User: How can a nanobody grip a site where greasy side chains lie among charged ones and exposed backbone? The target is a Mycobacterium methyltransferase domain-containing protein.

Target: MPRSTTTSGNSAVTRDGSAVEIYRRMPSLGEIEQVQSLLVPNSSVLDLGAGTGRVADALASLGHRVTAVDDSPDMLAQICKARAVAARIEDLRLAETFDAVLLMSNLVNYPNAQLRRAMLATVAHHLSPTGRAVIQWAPPSLLASRPAGWTKSLPANGVEVTLTVHSNSGGITTGEFTLAADGQLWRQSLVLQRVSVATIRDELMAAGLGLTTAAPDSTRWLQVTSLPAAVR

Starting binder: DVQLVESGGGLVQAGGSLRLSCAASGFSLSYYIMYWGRQAPGKGREWVSGISDDGSYKAYASSVKGRFTISRDNAKNTLYLQMNNLKPEDTALYYCARALISLFDLELYWGQGTQVTVSS

This is the structural model for those sequences.
């Protein structure tokens, strides 16, 4: 699984601090700009699966009131500006709602439908009636386009990043993200389930959420609102 | 709408210089790692140079190192490639690209390209 949903109960990290180092060293990415473009200025924001807080702290610097949630103490220790909360996403029940709820890091593509539905329930619980959720996902066509042996490397900000697909069958893609820097190598195993647009829409609706994204298979960013109680 | 528009290409004699520009619109350049790539006739697209979002780190393909300089002006939302001591093998269609890097995707958005032709 990608980094944040399973770190407390999962040994995806190959070295002490390896997952923290990958996220700390992750090249500056347009994720911040893309998320910011979907938010109302000066919003209250709940960032579910915040990791090292790279996105959460950047949004706080842009004027948002950000609560960053991760179950890894080592990840949360990197957070400088957002309010850090240690919890598993599926268990979190704060007594507050937010203008925006973020569910990042392709967590909905983790191959556990029960966990996905539980995380969507957490999104729904914390979203104000007029709020917007932003869900980062790997679109089904993207995952389908990468057969076993697919690989891509880019030099980025003094590091080299490589993504490799090891297998792609039965709707499950397995692979590895590698970051090479300073004569060292960090690895993160990746296991992603292809989730169809119909499936994510149905699961959102079952949680009381409506998908508002016009072309969900063409974007990494799903936009989601609360459905009126009468629709449920 | 996200758009990248390259300019500054043309015909130049071997040993000459050109400066390419890449004007970005629909997004802020300052959030992205940017690349230059090129495609020579009958060949695949090749990475030429890259620059970090704040400009503090730059990298070059071995074939252009010491001759080409990448730079960016985030206030003008523009990327540049200064090409000096041009050789006939530098003849190609040059593209800029916006990179979005995440744990499961290395996404590149490419511009339309500008032609550079180096005559002997």
């Amino acid at each position: 699984m990608p980094r944040s949903t399973t770190t407390s109960g999962n040994s995806a990290v190959t070295r002490d601090g390896s997952a923290v180092e990958i996220y700390r060293r992750m090249p500056s990415l347009g994720e911040i700009e893309q998320v910011q473009s979907l938010l109302v200025p000066n919003s209250s924001v709940l960032d579910l699966g915040a990791g090292t807080g790279r996105v959460a702290d950047a949004l706080a610097s842009l004027g948002h009131r950000v609560t960053a949630v991760d179950d890894s103490p080592d990840m949360l220790a990197q957070i400088c500006k957002a309010r850090a909360v240690a919890a598993r996403i599926e268990d979190l029940r704060l007594a507050e709602t937010f203008d925006a709820v973020l569910l990042m890091s392709n967590l909905v593509n983790y191959p556990n439908a029960q966990l996905r539905r539980a995380m969507l329930a957490t999104v729904a619980h914390h979203l104000s009636p007029t709020g917007r959720a932003v869900i980062q996902w790997a679109p089904p066509s993207l995952l389908a386009s990468r057969p076993a042996g697919w690989t891509k490397s880019l030099p980025a900000n003094g590091v080299e990043v490589t993504l490799t697909v090891h297998s792609n069958s039965g709707g499950i893609t397995t692979g590895e993200f590698t970051l090479a820097a300073d004569g060292q190598l960090w690895r993160q195993s990746l296991v992603l389930q292809r989730v169809s647009v119909a499936t994510i829409r149905d699961e959102l609706m079952a949680a009381g959420l409506g998908l508002t994204t016009a072309a969900p298979d063409s974007t990494r960013w799903l936009q989601v609102t609360s459905l009126p109680a009468a629709v449920r | 709408d996200v758009q990248l528009v390259e300019s500054g290409g043309g015909l130049v004699q071997a040993g000459g210089s050109l400066r390419l520009s890449c004007a970005a619109s629909g997004f802020s350049l300052s959030y992205y790692i940017m690349y230059w790539g090129r495609q020579a006739p009958g060949k695949g697209r090749e990475w030429v140079s890259g620059i970090s979002d704040d400009g503090s780190y730059k990298a070059y393909a071995s074939s252009v190192k010491g001759r080409f300089t990448i730079s960016r002006d985030n206030a003008k939302n523009t990327l540049y490639l200064q090409m000096n001591n041009l050789k006939p093998e530098d003849t190609a269609l040059y593209y800029c690209a916006r990179a979005l890097i995440s744990l499961f995707d290395l996404e590149l958005y490419w511009g339309q390209g500008t032609q550079v032709t180096v005559s002997s």

Advisor: It has to cover the nonpolar surface while giving partners to the polar groups it buries. All structures and outcomes here are computed predictions, untested by experiment. Numbering runs sequentially along each chain, not by an antibody scheme.

User: Take the starting binder as the working design. In the first trial, does S52->R + S102->F reduce binding?

Advisor: Yes, predicted binding drops. Both serines only graze the target. R52 hydrogen-bonds to the backbone of target R25 and M26, and F102 rests against target R220 and W221. But the pose shifts, and binder Y32 and Y35 each lose a hydrogen bond, which may outweigh those gains.

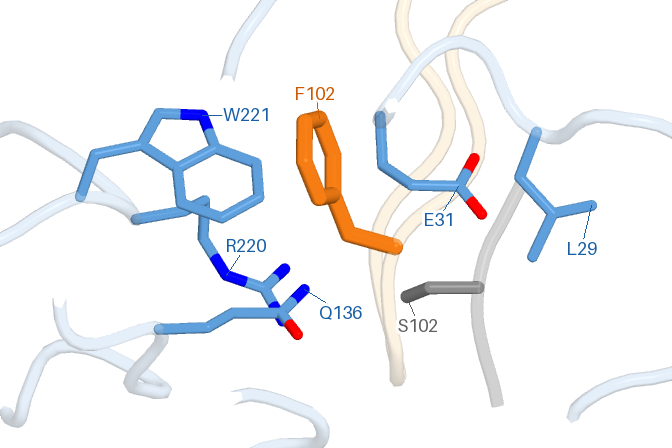
S102->F near target E31, R220 and W221, with the old side chain gray, the new one orange and target residues blue. Throughout, dashed lines are the polar contacts of just the one model drawn; the discussion ignores those that don't recur across predictions.

User: What happens to affinity with Y31->L + I101->Q?

Advisor: Predicted affinity falls sharply. Y31 lies against target I32 and E33, and I101 against target P27, L154 and V161. The variant has no reliable pose, though a polar amide plausibly suits that greasy patch poorly.

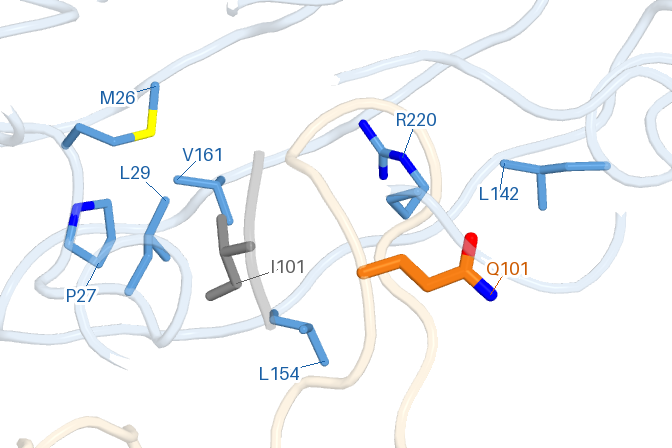
I101->Q overlaid on the earlier pose, near target P27, L154 and V161.

User: In which direction does Y35->F + F104->M push binding?

Advisor: Far downward, as modelled, leaving its placement uncertain. Y35 hydrogen-bonds to the backbone of target P155, while F104 covers target L190 and L192. Removing the tyrosine hydroxyl may be costly, but methionine could share the blame.

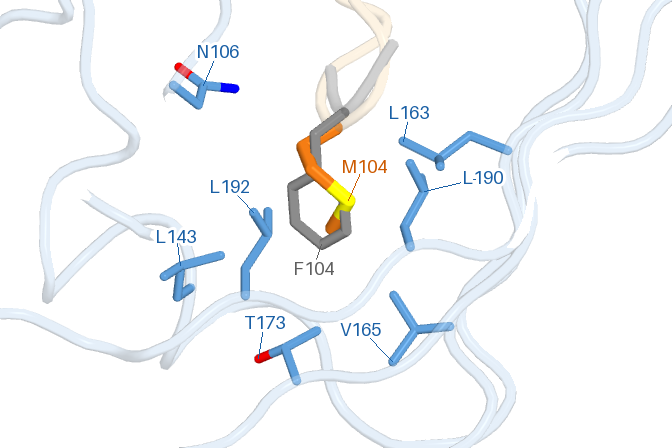
F104->M near target N106, L190 and L192.

User: Could Y32->R + Y35->R weaken the interaction?

Advisor: Yes, it is expected to weaken it greatly, and no convincing complex emerges. Y32 hydrogen-bonds to target E33 and Q34, and Y35 leans on target L154. Flexible, charged arginines probably struggle to replace these rings, even with a glutamate nearby.

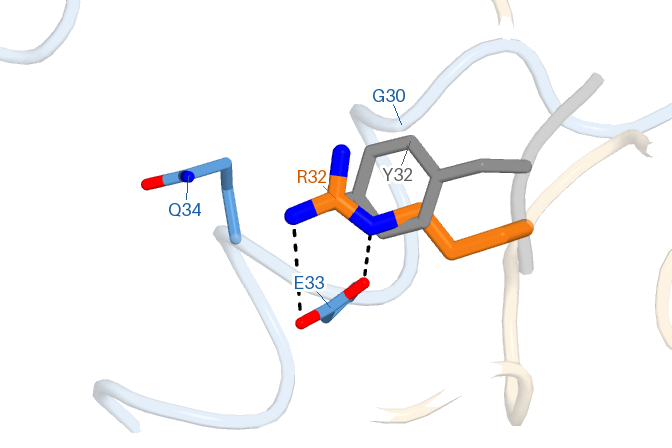
Y32->R near target G30, E33 and Q34.

User: Does binding get worse or better with I33->L + Y35->F?

Advisor: Much worse, by prediction, with no dependable pose. I33 fits against target P27, A156 and N157, where leucine's different branching may matter. The Y35 hydroxyl is also missing again, though its effect is not isolated.

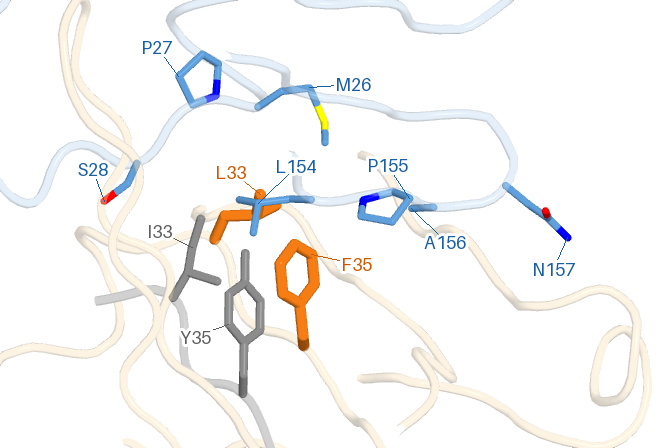
I33->L + Y35->F near target P27, L154, P155 and A156.

User: Does S102->Y + F104->L reduce binding?

Advisor: Yes, modelled binding drops steeply. S102 just brushes target E31 and F177, so tyrosine may crowd the site, while leucine offers target L190 and L192 less surface than F104. Without a trustworthy pose, both explanations are tentative.

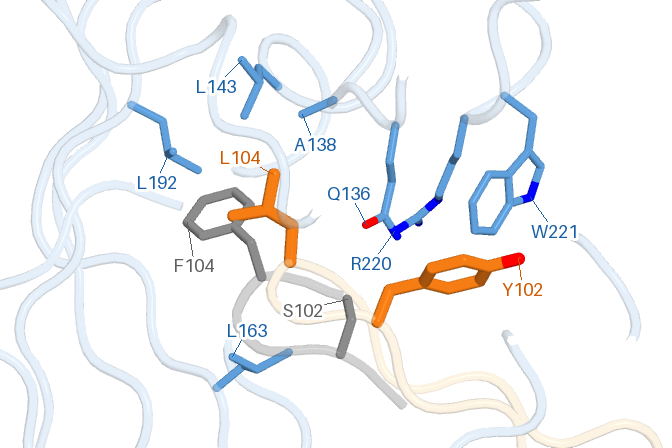
S102->Y + F104->L near target L192, R220 and W221.

User: What happens to affinity when I101->L + L103->F is introduced?

Advisor: Computed affinity falls a long way, and the binder cannot be placed reliably. I101 meets target P27, L154 and V161, and L103 meets target Y23, M26 and F177. Both swaps stay hydrophobic, suggesting that shape matters too.

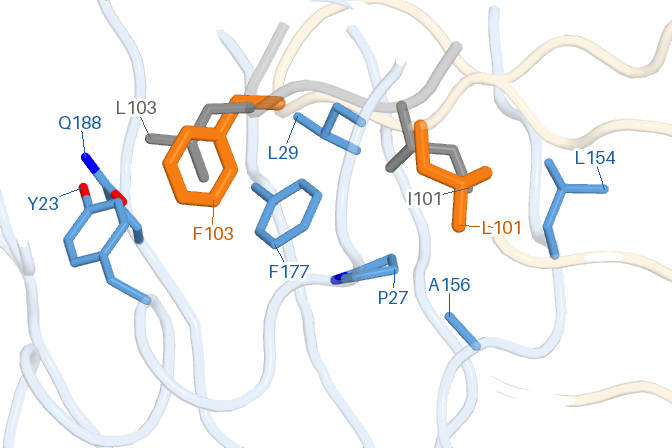
I101->L + L103->F near target Y23, P27, L154 and F177.

User: In which direction does F27->H + S102->L push binding?

Advisor: Steeply downward in the prediction. F27 only skims target E33, and S102 also makes little contact. The variant's pose is unresolved, so contacts do not explain the loss.

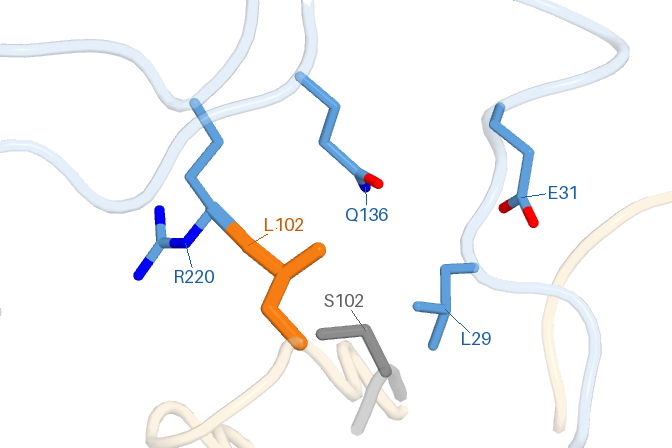
S102->L near target L29, E31, Q136 and R220.

User: Could L103->M + L106->I weaken the interaction?

Advisor: Unlikely; it is predicted to strengthen it, and this becomes the working design. Both positions lie in CDR3, the third binding loop. M103 keeps leucine's contacts and adds target I22, Q188 and L190, perhaps because its flexible chain follows the surface better. I106 retains the backbone hydrogen bond to target K152, trading contact with target S153 for T162. Either swap could be responsible.

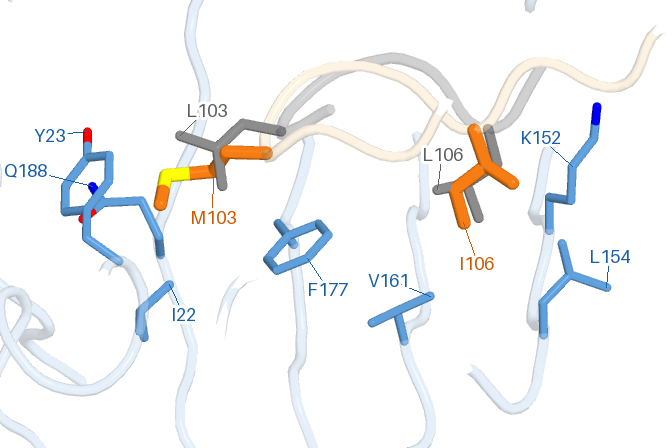
L103->M + L106->I near target I22, Y23, K152 and Q188.

User: Is binding worse or better with L100->I + F104->W?

Advisor: Most likely neither, as computed, so the working design stays. Position 100 exchanges target E31 for Q34. W104 keeps phenylalanine's current neighbors, target S105, N106, L190 and L192, and hydrogen-bonds to the S105 backbone, while binder I106 loses target T162. These changes may cancel.

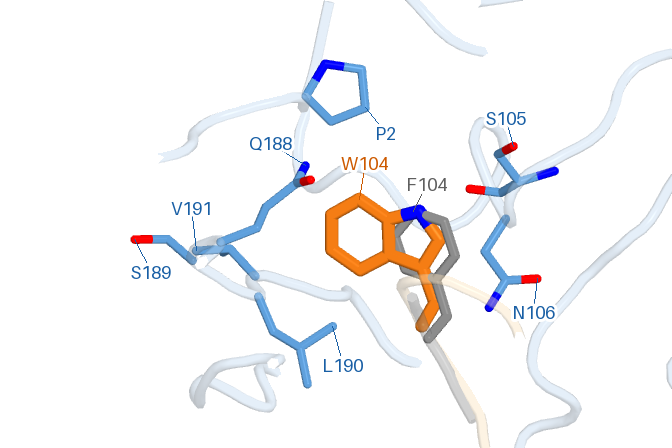
F104->W near target S105, N106 and L190.

User: Does Y31->H + S102->Q reduce binding?

Advisor: Yes, predicted binding is far weaker, with no credible pose. Y31 now touches target L29 and E33, and S102 sits lightly by target M26, E31 and F177. A smaller ring may cover less, or glutamine may fit poorly.

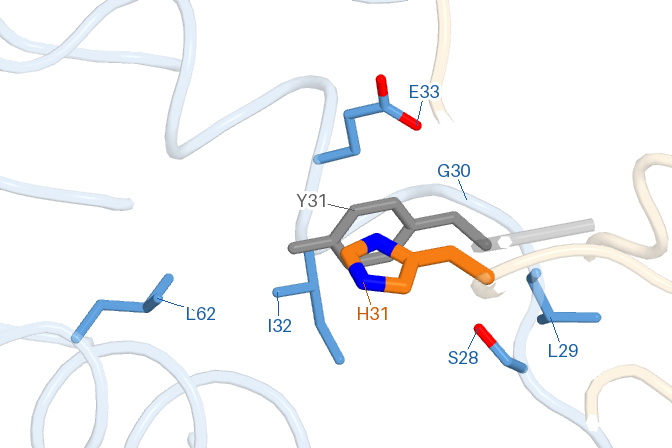
Y31->H near target L29, G30, I32 and E33.

User: What happens to affinity with S28->T + F104->H?

Advisor: Modelled affinity rises, and both swaps join the working design. In CDR1, T28 keeps serine's backbone hydrogen bond to target E33 and adds another, a natural pairing of hydroxyl and carboxylate. H104 retains only target S105 from phenylalanine's contacts, while binder W47 gains target L154. The extra bond may help, but the swaps cannot be credited separately.

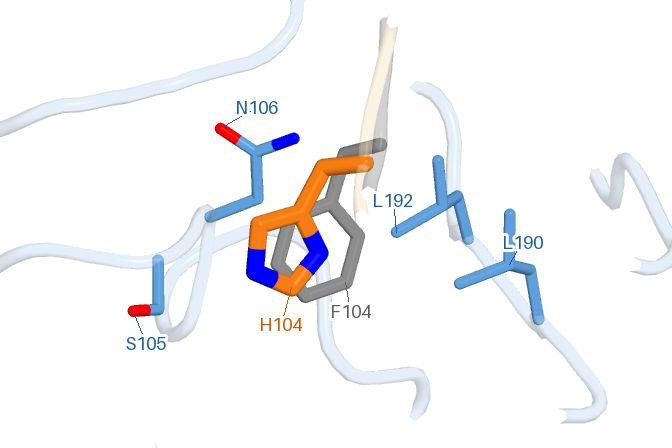
F104->H near target S105, N106, L190 and L192.

User: Which way does F27->H + Y31->I push binding?

Advisor: Downward, by prediction. H27 gains a hydrogen bond to target E33, but I31 loses tyrosine's contacts with target L29 and I32 and its backbone bond to target G30. Binder Y32 also loses its bond to target Q34, so the losses seem to dominate.

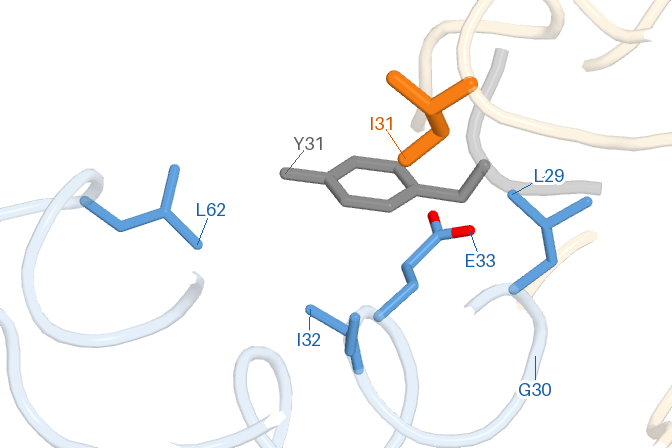
Y31->I near target L29, G30, I32 and E33.

User: Could L100->T + H104->W weaken the interaction?

Advisor: Yes, weaker binding is expected. T100 gives up leucine's packing against target G30 and E31 for a hydrogen bond to target Q34. W104 adds target L190 and L192, while binder W47 loses target L154. The new contacts apparently fail to repay the lost ones.

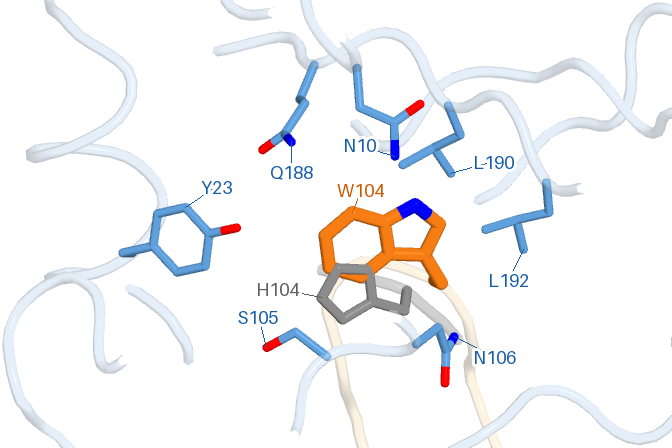
H104->W near target S105, L190 and L192.

User: Does binding get worse or better with T28->K + L108->Q?

Advisor: Worse, according to the prediction. Despite its complementary charge, K28 keeps only the backbone bond to target E33. Q108 still touches target L154, but is probably a poorer partner for it than leucine. Binder W47 and A59 also lose contacts.

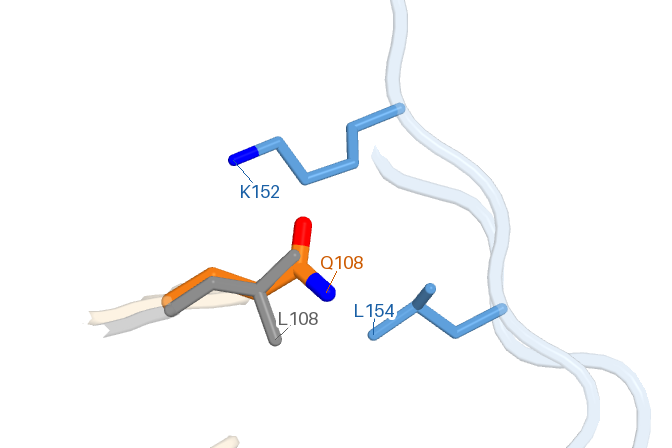
L108->Q near target K152 and L154.

User: Does D53->H + S102->T reduce binding?

Advisor: No, it increases predicted binding, and both swaps are kept. In CDR2, H53 touches target L29 as aspartate does, but without a negative charge beside that nonpolar residue. T102 settles against target E31, which serine only grazes. Either the charge removal or the added methyl could explain the gain.

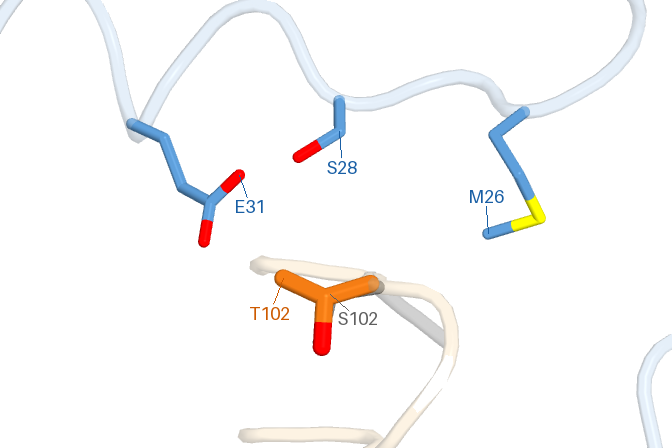
S102->T near target M26, S28 and E31.

User: Which design is best overall?

Advisor: The one carrying S28->T + D53->H + S102->T + L103->M + F104->H + L106->I, which is predicted to bind far better than the start, with a confidently modelled interface.

Final binder: DVQLVESGGGLVQAGGSLRLSCAASGFTLSYYIMYWGRQAPGKGREWVSGISHDGSYKAYASSVKGRFTISRDNAKNTLYLQMNNLKPEDTALYYCARALITMHDIELYWGQGTQVTVSS

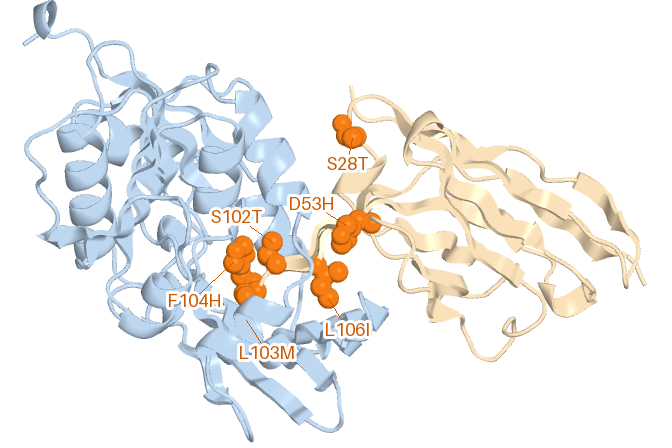
The final complex, with the target pale blue, the binder pale orange and side chains that differ from the start as orange spheres.

User: What does this target want from a binder?

Advisor: The predictions favor hydroxyl-bearing side chains in CDR1: T28, Y31 and Y32 along target L29 to Q34, and Y35 at the backbone of target P155. They favor well-fitted nonpolar side chains at binder I33, L100, I101, M103, I106 and L108, over a surface that includes target Y23, P27, L154 and V161. Polar partners complete the modelled fit: binder H104 hydrogen-bonds to target N106, binder D105 forms salt bridges with target R146 and R220, and binder E107 also pairs with R220.

They also favor histidine at binder position 53 and a small residue at 102, where every variant larger than threonine fares worse. They argue against replacing binder Y31, Y32, Y35 or I101, or making L100 or L108 polar. Since every trial pairs two swaps, each preference for a single position remains an inference.